Mutating a minibinder against an enterococcal AraC-type domain

The starting design was a 71-residue minibinder that laid its first strand alongside the N-terminal strand of its target, an AraC-type arabinose-binding/dimerisation domain-containing protein from Enterococcus. All structures and outcomes here were model predictions, not experimental results.

Target sequence: MPSYCQIISSALPLSLESIGNDWIQKTIERPNGYPLYHWVQTTSGEGEILIEGQTITLSEGQGILIPPHMPHSYKSIDSWHTCFATFNGTIQERIPKILGTDQWVLGENTTKFSYTQWIEETLEKYESHQINSLTTSKDVYSFLQQLSFGNVRTPMKIA

Starting binder sequence: ELIQAISIDFNEDDRENGVPMVRATLYDEDGRVAAVVRVPESELPADFEQWVQEGDMVRLTAFLQDYHARN

Folding the sequences together gives this model.
């Protein structure tokens, strides 16, 4: 199965910068973090995230959203394949309010919402020729909102 | 001109002289194809896959446009 991804440039309040499916995930070290929020989810195999002095295992169906500039590394454990999305936008500093936390967030597909399906459907929209940045901006908000409902680290206060 | 999106396809069946090729499609701000670039995997920068994973549009565009102009 070929790997496919789309890298997008946009200046909207919330946006998608990159998105990929069926990615062979290699070991990556980011001692200074990454400048954007990004989601990585295991589609097959297994990987580990080293973050904030913790080791977090991502088995099939498990994903993590990592905040900007938070140091971390990925470690491939067993033929690790992922889907991923990175998020940008002029109001990205407000994403903690959407999520209800400024920490990393664990998640996995539920019967109500599938992050893998969200990624697949989003890639299909771009493959059908039209880049629709406004629709994508709305869909990014929905993705982040779903994480706030299902994350393991729910915020302790409501603003 | 301005590149708004890059699609990258790592198709193992796309080969030239037995070497796997990576195909990148660059889209302009209107969503039209501005270029299609085929690069042998052997000629990719060591950090190419990291740039893709990180969404590094600046480095990706710079490399792909330069490669396209030379080939």
């Amino acid at each position: 199965m070929p790997s496919y991804c789309q890298i997008i440039s946009s200046a909207l309040p919330l946006s998608l910068e990159s998105i990929g499916n069926d990615w062979i995930q290699k070991t990556i070290e980011r001692p200074n973090g990454y400048p954007l929020y990004h989601w990585v989810q295991t589609t097959s195999g297994e990987g580990e995230i080293l973050i904030e002095g913790q080791t977090i295992t991502l088995s099939e169906g498990q994903g993590i959203l990592i905040p900007p500039h938070m140091p971390h590394s990925y470690k491939s454990i067993d033929s690790w394949h992922t889907c991923f999305a990175t998020f940008n936008g002029t109001i990205q500093e407000r994403i903690p309010k959407i999520l209800g936390t400024d920490q990393w967030v664990l998640g996995e597909n539920t019967t109500k919402f599938s992050y893998t399906q969200w990624i697949e459907e989003t890639l299909e929209k771009y493959e059908s020729h039209q880049i629709n940045s406004l629709t994508t901006s709305k869909d990014v908000y929905s993705f982040l909102q779903q994480l706030s409902f299902g994350n393991v680290r729910t915020p302790m206060k409501i603003a | 001109e301005l590149i708004q999106a890059i699609s990258i396809d790592f198709n193992e069946d796309d080969r030239e002289n037995g070497v796997p090729m990576v195909r990148a499609t660059l889209y302009d701000e209107d969503g039209r194809v501005a270029a299609v670039v085929r690069v042998p995997e052997s000629e990719l920068p060591a950090d190419f896959e990291q740039w893709v994973q990180e969404g590094d549009m600046v480095r990706l565009t710079a490399f792909l446009q330069d490669y396209h102009a030379r080939n």

Binder Gln4, Ile6 and Ile8 made backbone hydrogen bonds to target Ser9, Ile7 and Cys5. The binder's first helix met target Trp23, Lys26, Arg30, Tyr34 and Phe84, and its second covered target Ile7. Each mutant was compared with the baseline, the best design up to that point. Mutations always refer to the binder.

The first mutant combined p.Gln4Val and p.Ile6Phe, at strand positions paired with target Ser9 and Ile7. What the pair produced was weaker predicted binding. The model could not place the binder reliably, and neither mutation could be blamed alone.

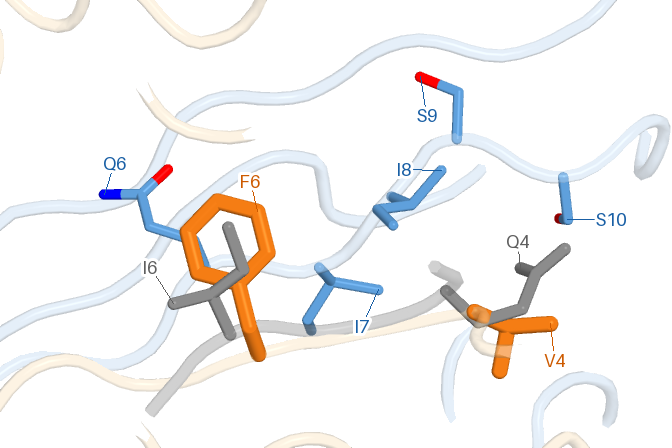
Mutations p.Gln4Val and p.Ile6Phe near target Ile7 and Ser9, with old side chains gray, new ones orange and target residues blue. In every panel, a dashed line is a polar contact in that particular model; only those that persist from model to model count as bonds in the text.

The p.Asp9Glu mutation lengthened a strand residue that grazed target Pro2, Ser3 and Tyr4. By the model's reckoning, this mutant was about as good a binder as the baseline. Glu9 reached target Met1 but approached the like charge of target Glu127, perhaps cancelling any gain, and the strand pairing rearranged.

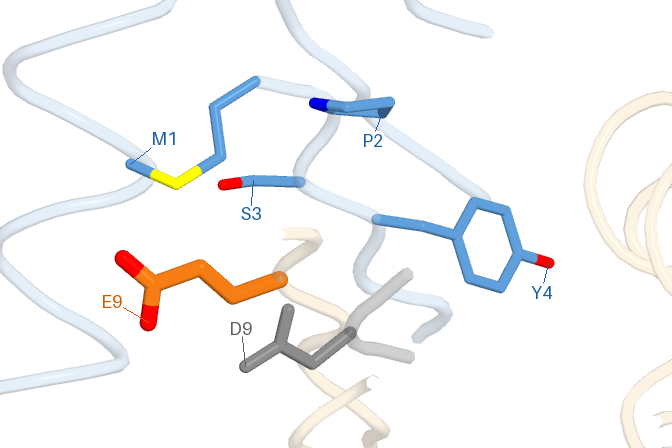
Mutation p.Asp9Glu beside target Met1, Pro2, Ser3 and Tyr4.

In the second helix, p.Leu60Val shortened a side chain resting on target Ile7. The mutant was predicted to perform on a par with the baseline. Val60 found no steady partner and the binder shifted, losing strand hydrogen bonds while its Tyr27 reached target Tyr126 and Ile131, possibly in compensation.

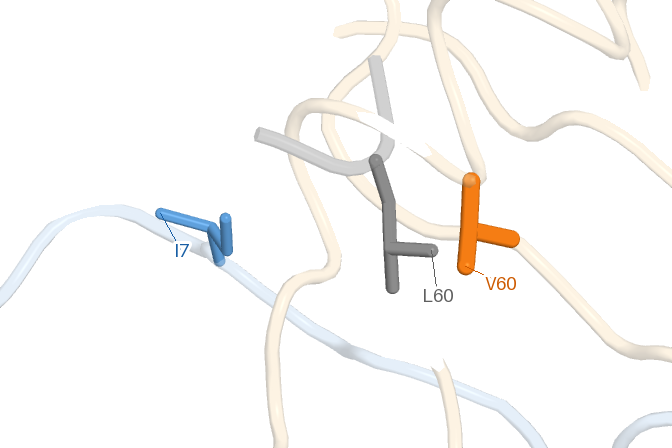
Mutation p.Leu60Val near target Ile7.

The p.Glu49Lys mutation reversed a first-helix charge that lay against target Trp23 and formed a salt bridge with target Lys26. The predicted result was weaker binding. No dependable pose emerged, plausibly because attraction to Lys26 had become repulsion.

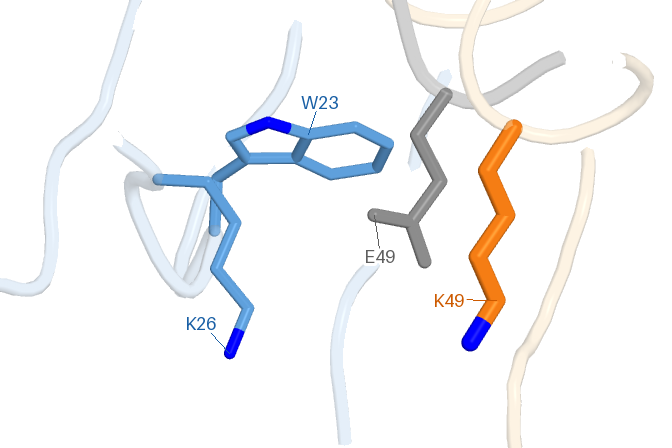
Mutation p.Glu49Lys near target Trp23 and Lys26.

Next, p.Leu60Ile changed the branching of the residue covering target Ile7. The model judged this mutant a stronger binder, and it became the baseline. Ile60 settled against target Cys5, while the original backbone bonds from binder Gln4 and Ile6 disappeared. The contacts did not clearly explain the gain.

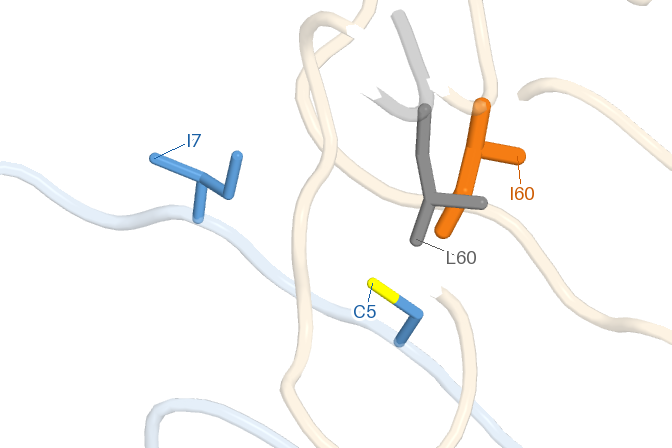
Mutation p.Leu60Ile near target Cys5 and Ile7.

With p.Ser7Tyr, an aromatic ring replaced a small strand residue touching target Tyr4. Against the target, this form was predicted to match the baseline. Tyr7 reached target Ser3 and the helical residues Leu123, Tyr126 and Glu127, but binder Gln53 lost contacts with target Ser18, Trp23 and Phe84, suggesting a trade between two patches.

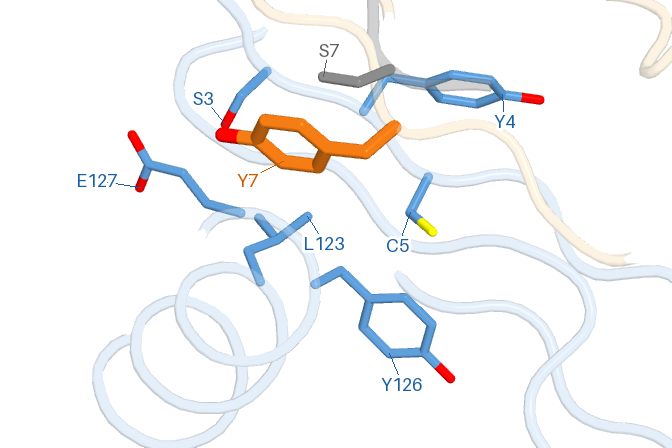
Mutation p.Ser7Tyr near target Ser3, Tyr4, Leu123, Tyr126 and Glu127.

Another mutant paired p.Ser7Lys, beside target Tyr4, with p.Glu49Val, at the contact with target Trp23 and Lys26. Together they left predicted binding essentially unaltered. Lys7 formed a salt bridge with target Glu127, while Val49 kept Trp23 but gave up the bridge to Lys26. One charge pair may have offset the other.

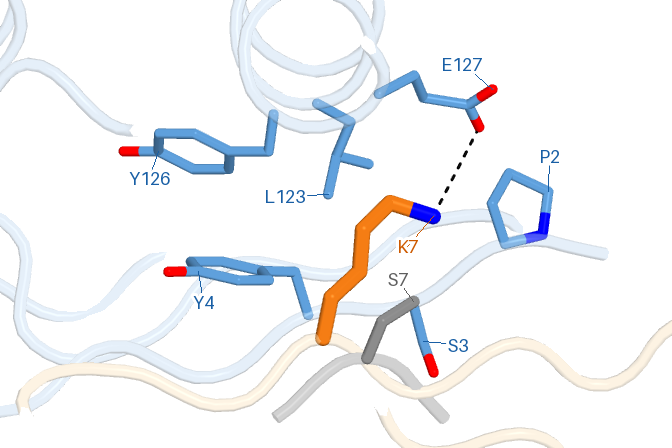
Mutation p.Ser7Lys near target Tyr4, Tyr126 and Glu127.

The p.Gln53Asn mutation shortened a first-helix residue that hydrogen-bonded to target Ser18, Trp23 and Gln25 and leaned on target Phe84. By the model's reckoning, the mutant was a weaker binder. Its placement became uncertain, probably because an amide one carbon shorter could not reach the same partners.

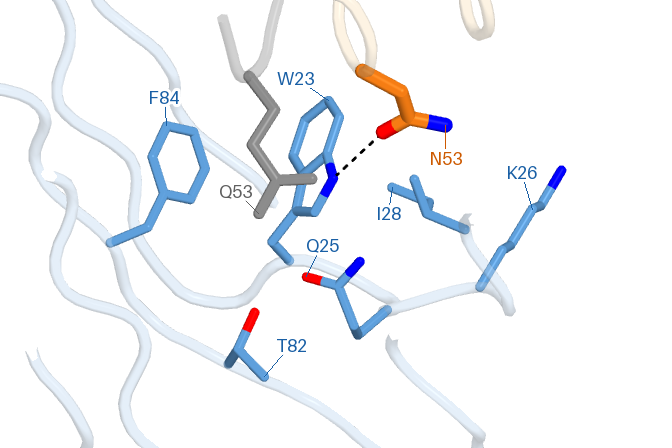
Mutation p.Gln53Asn near target Trp23, Gln25 and Phe84.

In the loop between the helices, p.Gly55Leu added a side chain where glycine had skimmed target Cys5, Ile7, Glu17 and Ser18. Modelled performance was level with the baseline. Leu55 met target Tyr34 and Phe84, but binder Gln53 changed partners and Glu49 lost its salt bridge, so the added bulk apparently had a price.

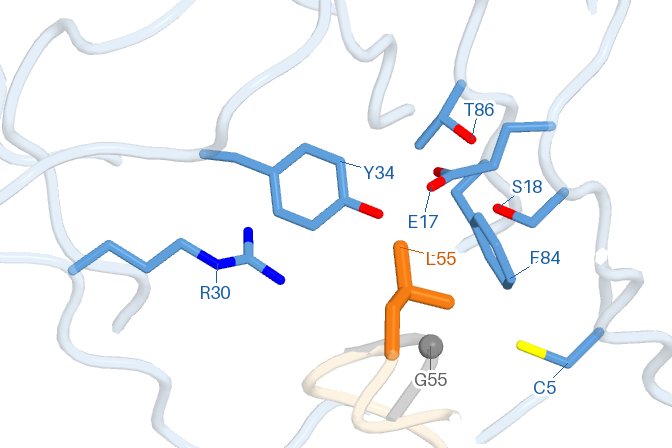
Mutation p.Gly55Leu near target Ser18, Tyr34 and Phe84, with the old binder laid onto the new pose.

The strand mutations p.Ile6Leu and p.Asp9Asn altered residues that lightly touched target Tyr4 and Cys5, and Met1 and Pro2, respectively. They produced weaker predicted binding. The model found no convincing arrangement, which such faint contacts did not explain, though leucine generally favors strands less than isoleucine does.

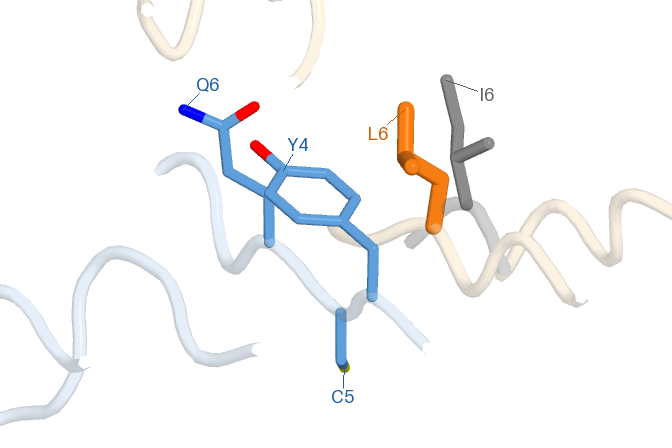
Mutation p.Ile6Leu beside target Tyr4, Cys5 and Gln6.

The p.Ile8Thr mutation put a hydroxyl on a strand residue that now only brushed target Pro2 and Ser3. The model rated this mutant a stronger binder, and it became the baseline, retaining Ile60. Thr8 made a backbone pairing and a further hydrogen bond with target Ser3. Threonine is both branched and polar, which probably suited this strand end.

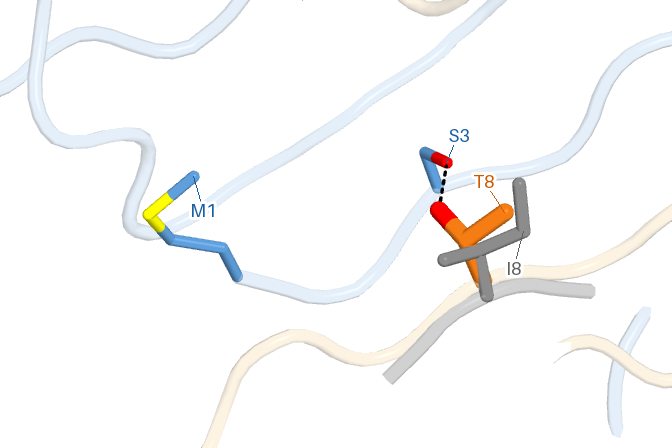
Mutation p.Ile8Thr beside target Met1 and Ser3.

Then came p.Gln4Tyr with p.Glu54Asp. Binder Gln4 now paired with target Ile7, while Glu54, in the first helix, formed a salt bridge with target Arg30 and a backbone hydrogen bond with target Tyr34. This form was predicted to perform far worse than the baseline. It had no trustworthy pose, and the two mutations' effects could not be separated.

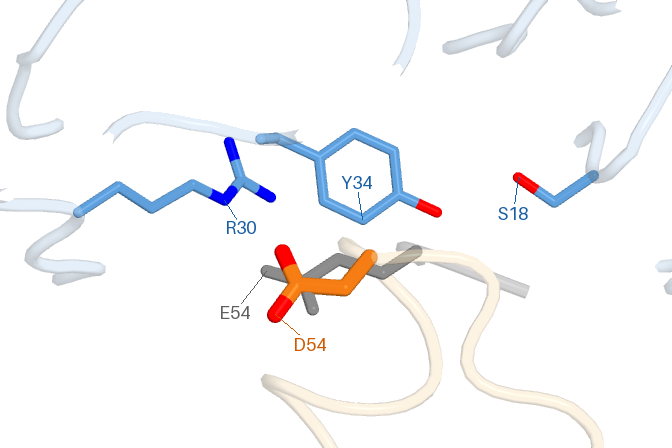
Mutation p.Glu54Asp near target Ser18, Arg30 and Tyr34, with the mutant laid onto the earlier pose.

A further mutant joined p.Glu54Asp to p.Glu49Arg, changing the salt-bridge partners of target Arg30 and Lys26. The outcome was weaker predicted binding. Asp54 still held Arg30 and Tyr34, whereas Arg49 merely grazed target Trp23. A positive charge near Lys26 was the likelier culprit, as with lysine earlier, though it was not isolated here.

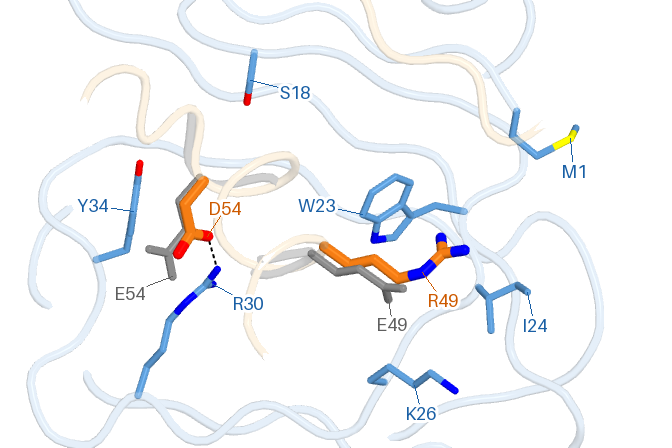
Mutations p.Glu49Arg and p.Glu54Asp near target Trp23, Lys26, Arg30 and Tyr34.

The p.Glu49Leu mutation made the partner of target Lys26 hydrophobic. By the model's reckoning, this mutant was a far weaker binder. It could not be docked with confidence, suggesting that this particular baseline relied on the salt bridge.

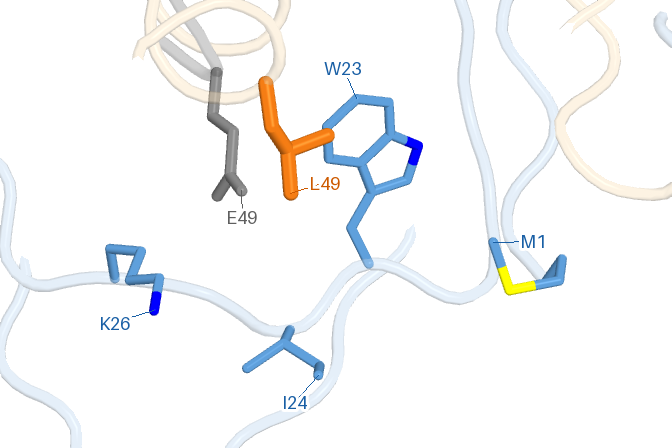
Mutation p.Glu49Leu near target Trp23 and Lys26.

With p.Ile60Leu, the original leucine returned to a position now in faint contact with target Cys5. The mutant was predicted to outperform the baseline and replaced it, leaving Thr8 as the only change from the start. Leu60 touched Cys5 just as lightly, although binder Gln4 gained a hydrogen bond to target Ile7. Local contacts did not explain the reversal, and the preference apparently depended on whether Thr8 was present.

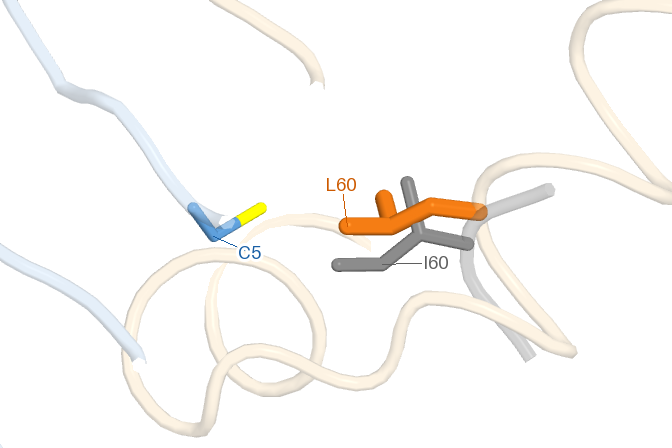
Mutation p.Ile60Leu near target Cys5.

The pair p.Thr8Ile and p.Asp9Val changed the residue bonded to target Ser3 and its neighbor, which skimmed target Met1 and Pro2. They produced far weaker predicted binding. Ile8 only brushed target Tyr4, Val9 met target Glu127, and the binder shifted, losing Gln4's bonds to target Ile7. Losing the Thr8 anchor probably contributed, though Val9 may have too.

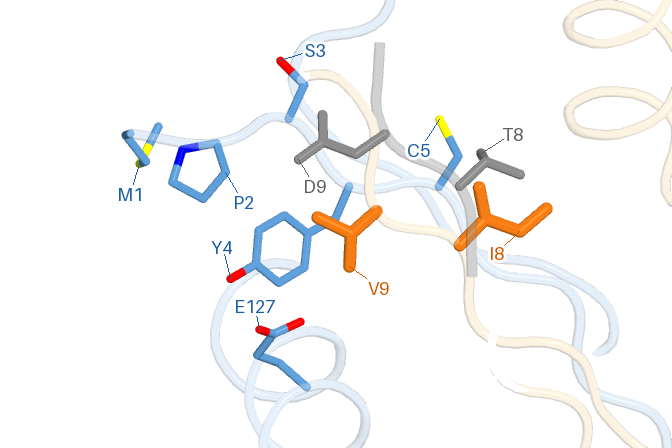
Mutations p.Thr8Ile and p.Asp9Val near target Ser3, Tyr4 and Glu127.

On its own, p.Glu49Val removed the acid paired with target Lys26. The model judged this mutant a weaker binder than the baseline. Val49 touched target Trp23, but its short side chain seemingly could not repay the lost salt bridge.

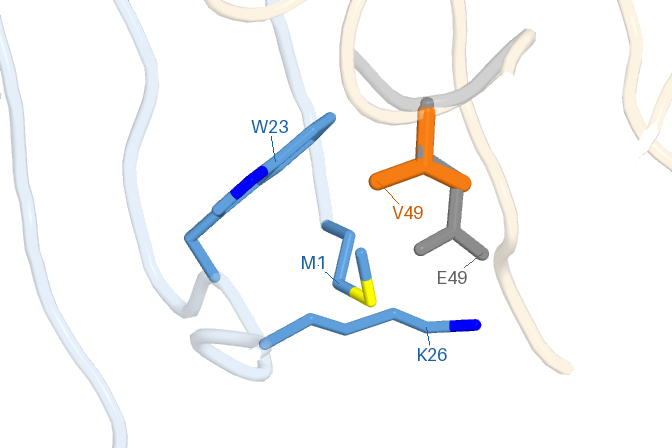
Mutation p.Glu49Val near target Trp23 and Lys26.

The p.Glu49Leu mutation was then repeated, again removing the bridge to target Lys26, but with Leu60 in place. This form was predicted to perform on a par with the baseline. Leu49 lay against both target Trp23 and Lys26, so its longer reach may have compensated. The contacts did not reveal why it had fared so differently alongside Ile60.

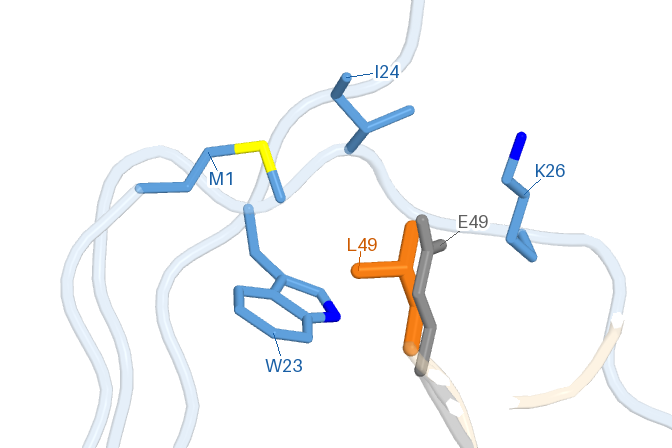
Mutation p.Glu49Leu near target Met1, Trp23 and Lys26.

Combining p.Ser7Tyr with p.Glu49Leu replaced a serine that grazed target Ser3 and Tyr4, along with the acid bridging to target Lys26. The pair produced tighter predicted binding and became the baseline. Tyr7 nestled among target Pro2, Tyr4, Leu123, Tyr126 and Glu127, while Leu49 covered target Met1 and Trp23. Since Leu49 alone had been neutral, adding the ring appeared to tip the balance, although Tyr7 was never tested alone on this baseline.

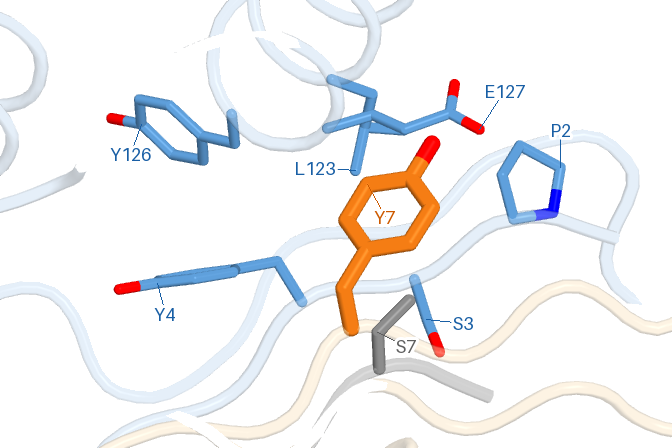
Mutation p.Ser7Tyr among target Pro2, Tyr4, Leu123, Tyr126 and Glu127.

That mutant was the best overall, carrying p.Ser7Tyr, p.Ile8Thr and p.Glu49Leu. It was predicted to bind far better than the starting design, with a confidently modelled interface.

Final binder sequence: ELIQAIYTDFNEDDRENGVPMVRATLYDEDGRVAAVVRVPESELPADFLQWVQEGDMVRLTAFLQDYHARN

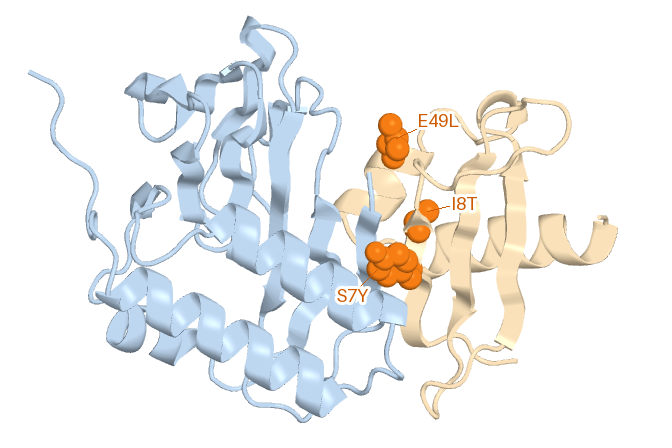
The final complex, with the target pale blue, the binder pale orange and side chains that differ from the start as orange spheres.

The predictions favored a binder strand whose positions 4, 6 and 8 paired with target Ile7, Cys5 and Ser3. Position 8 was best served by threonine, and position 7, in company with Leu49, by an aromatic ring reaching target Leu123 and Tyr126. Binder Phe10 and Val52 supplied hydrophobic cover for target Trp23, and Met57 for the target strand. In the first helix, the model favored glutamine's reach at 53 and retained an acid at 54 facing target Arg30.

Position 49 accepted glutamate for target Lys26 or, with Thr8 and Leu60 present, leucine for target Trp23. The predictions argued against a positive charge at 49, a shorter amide at 53 and the tested double mutations within the strand. Preferences at 49 and 60 changed with the rest of the sequence, so neither should be chosen in isolation.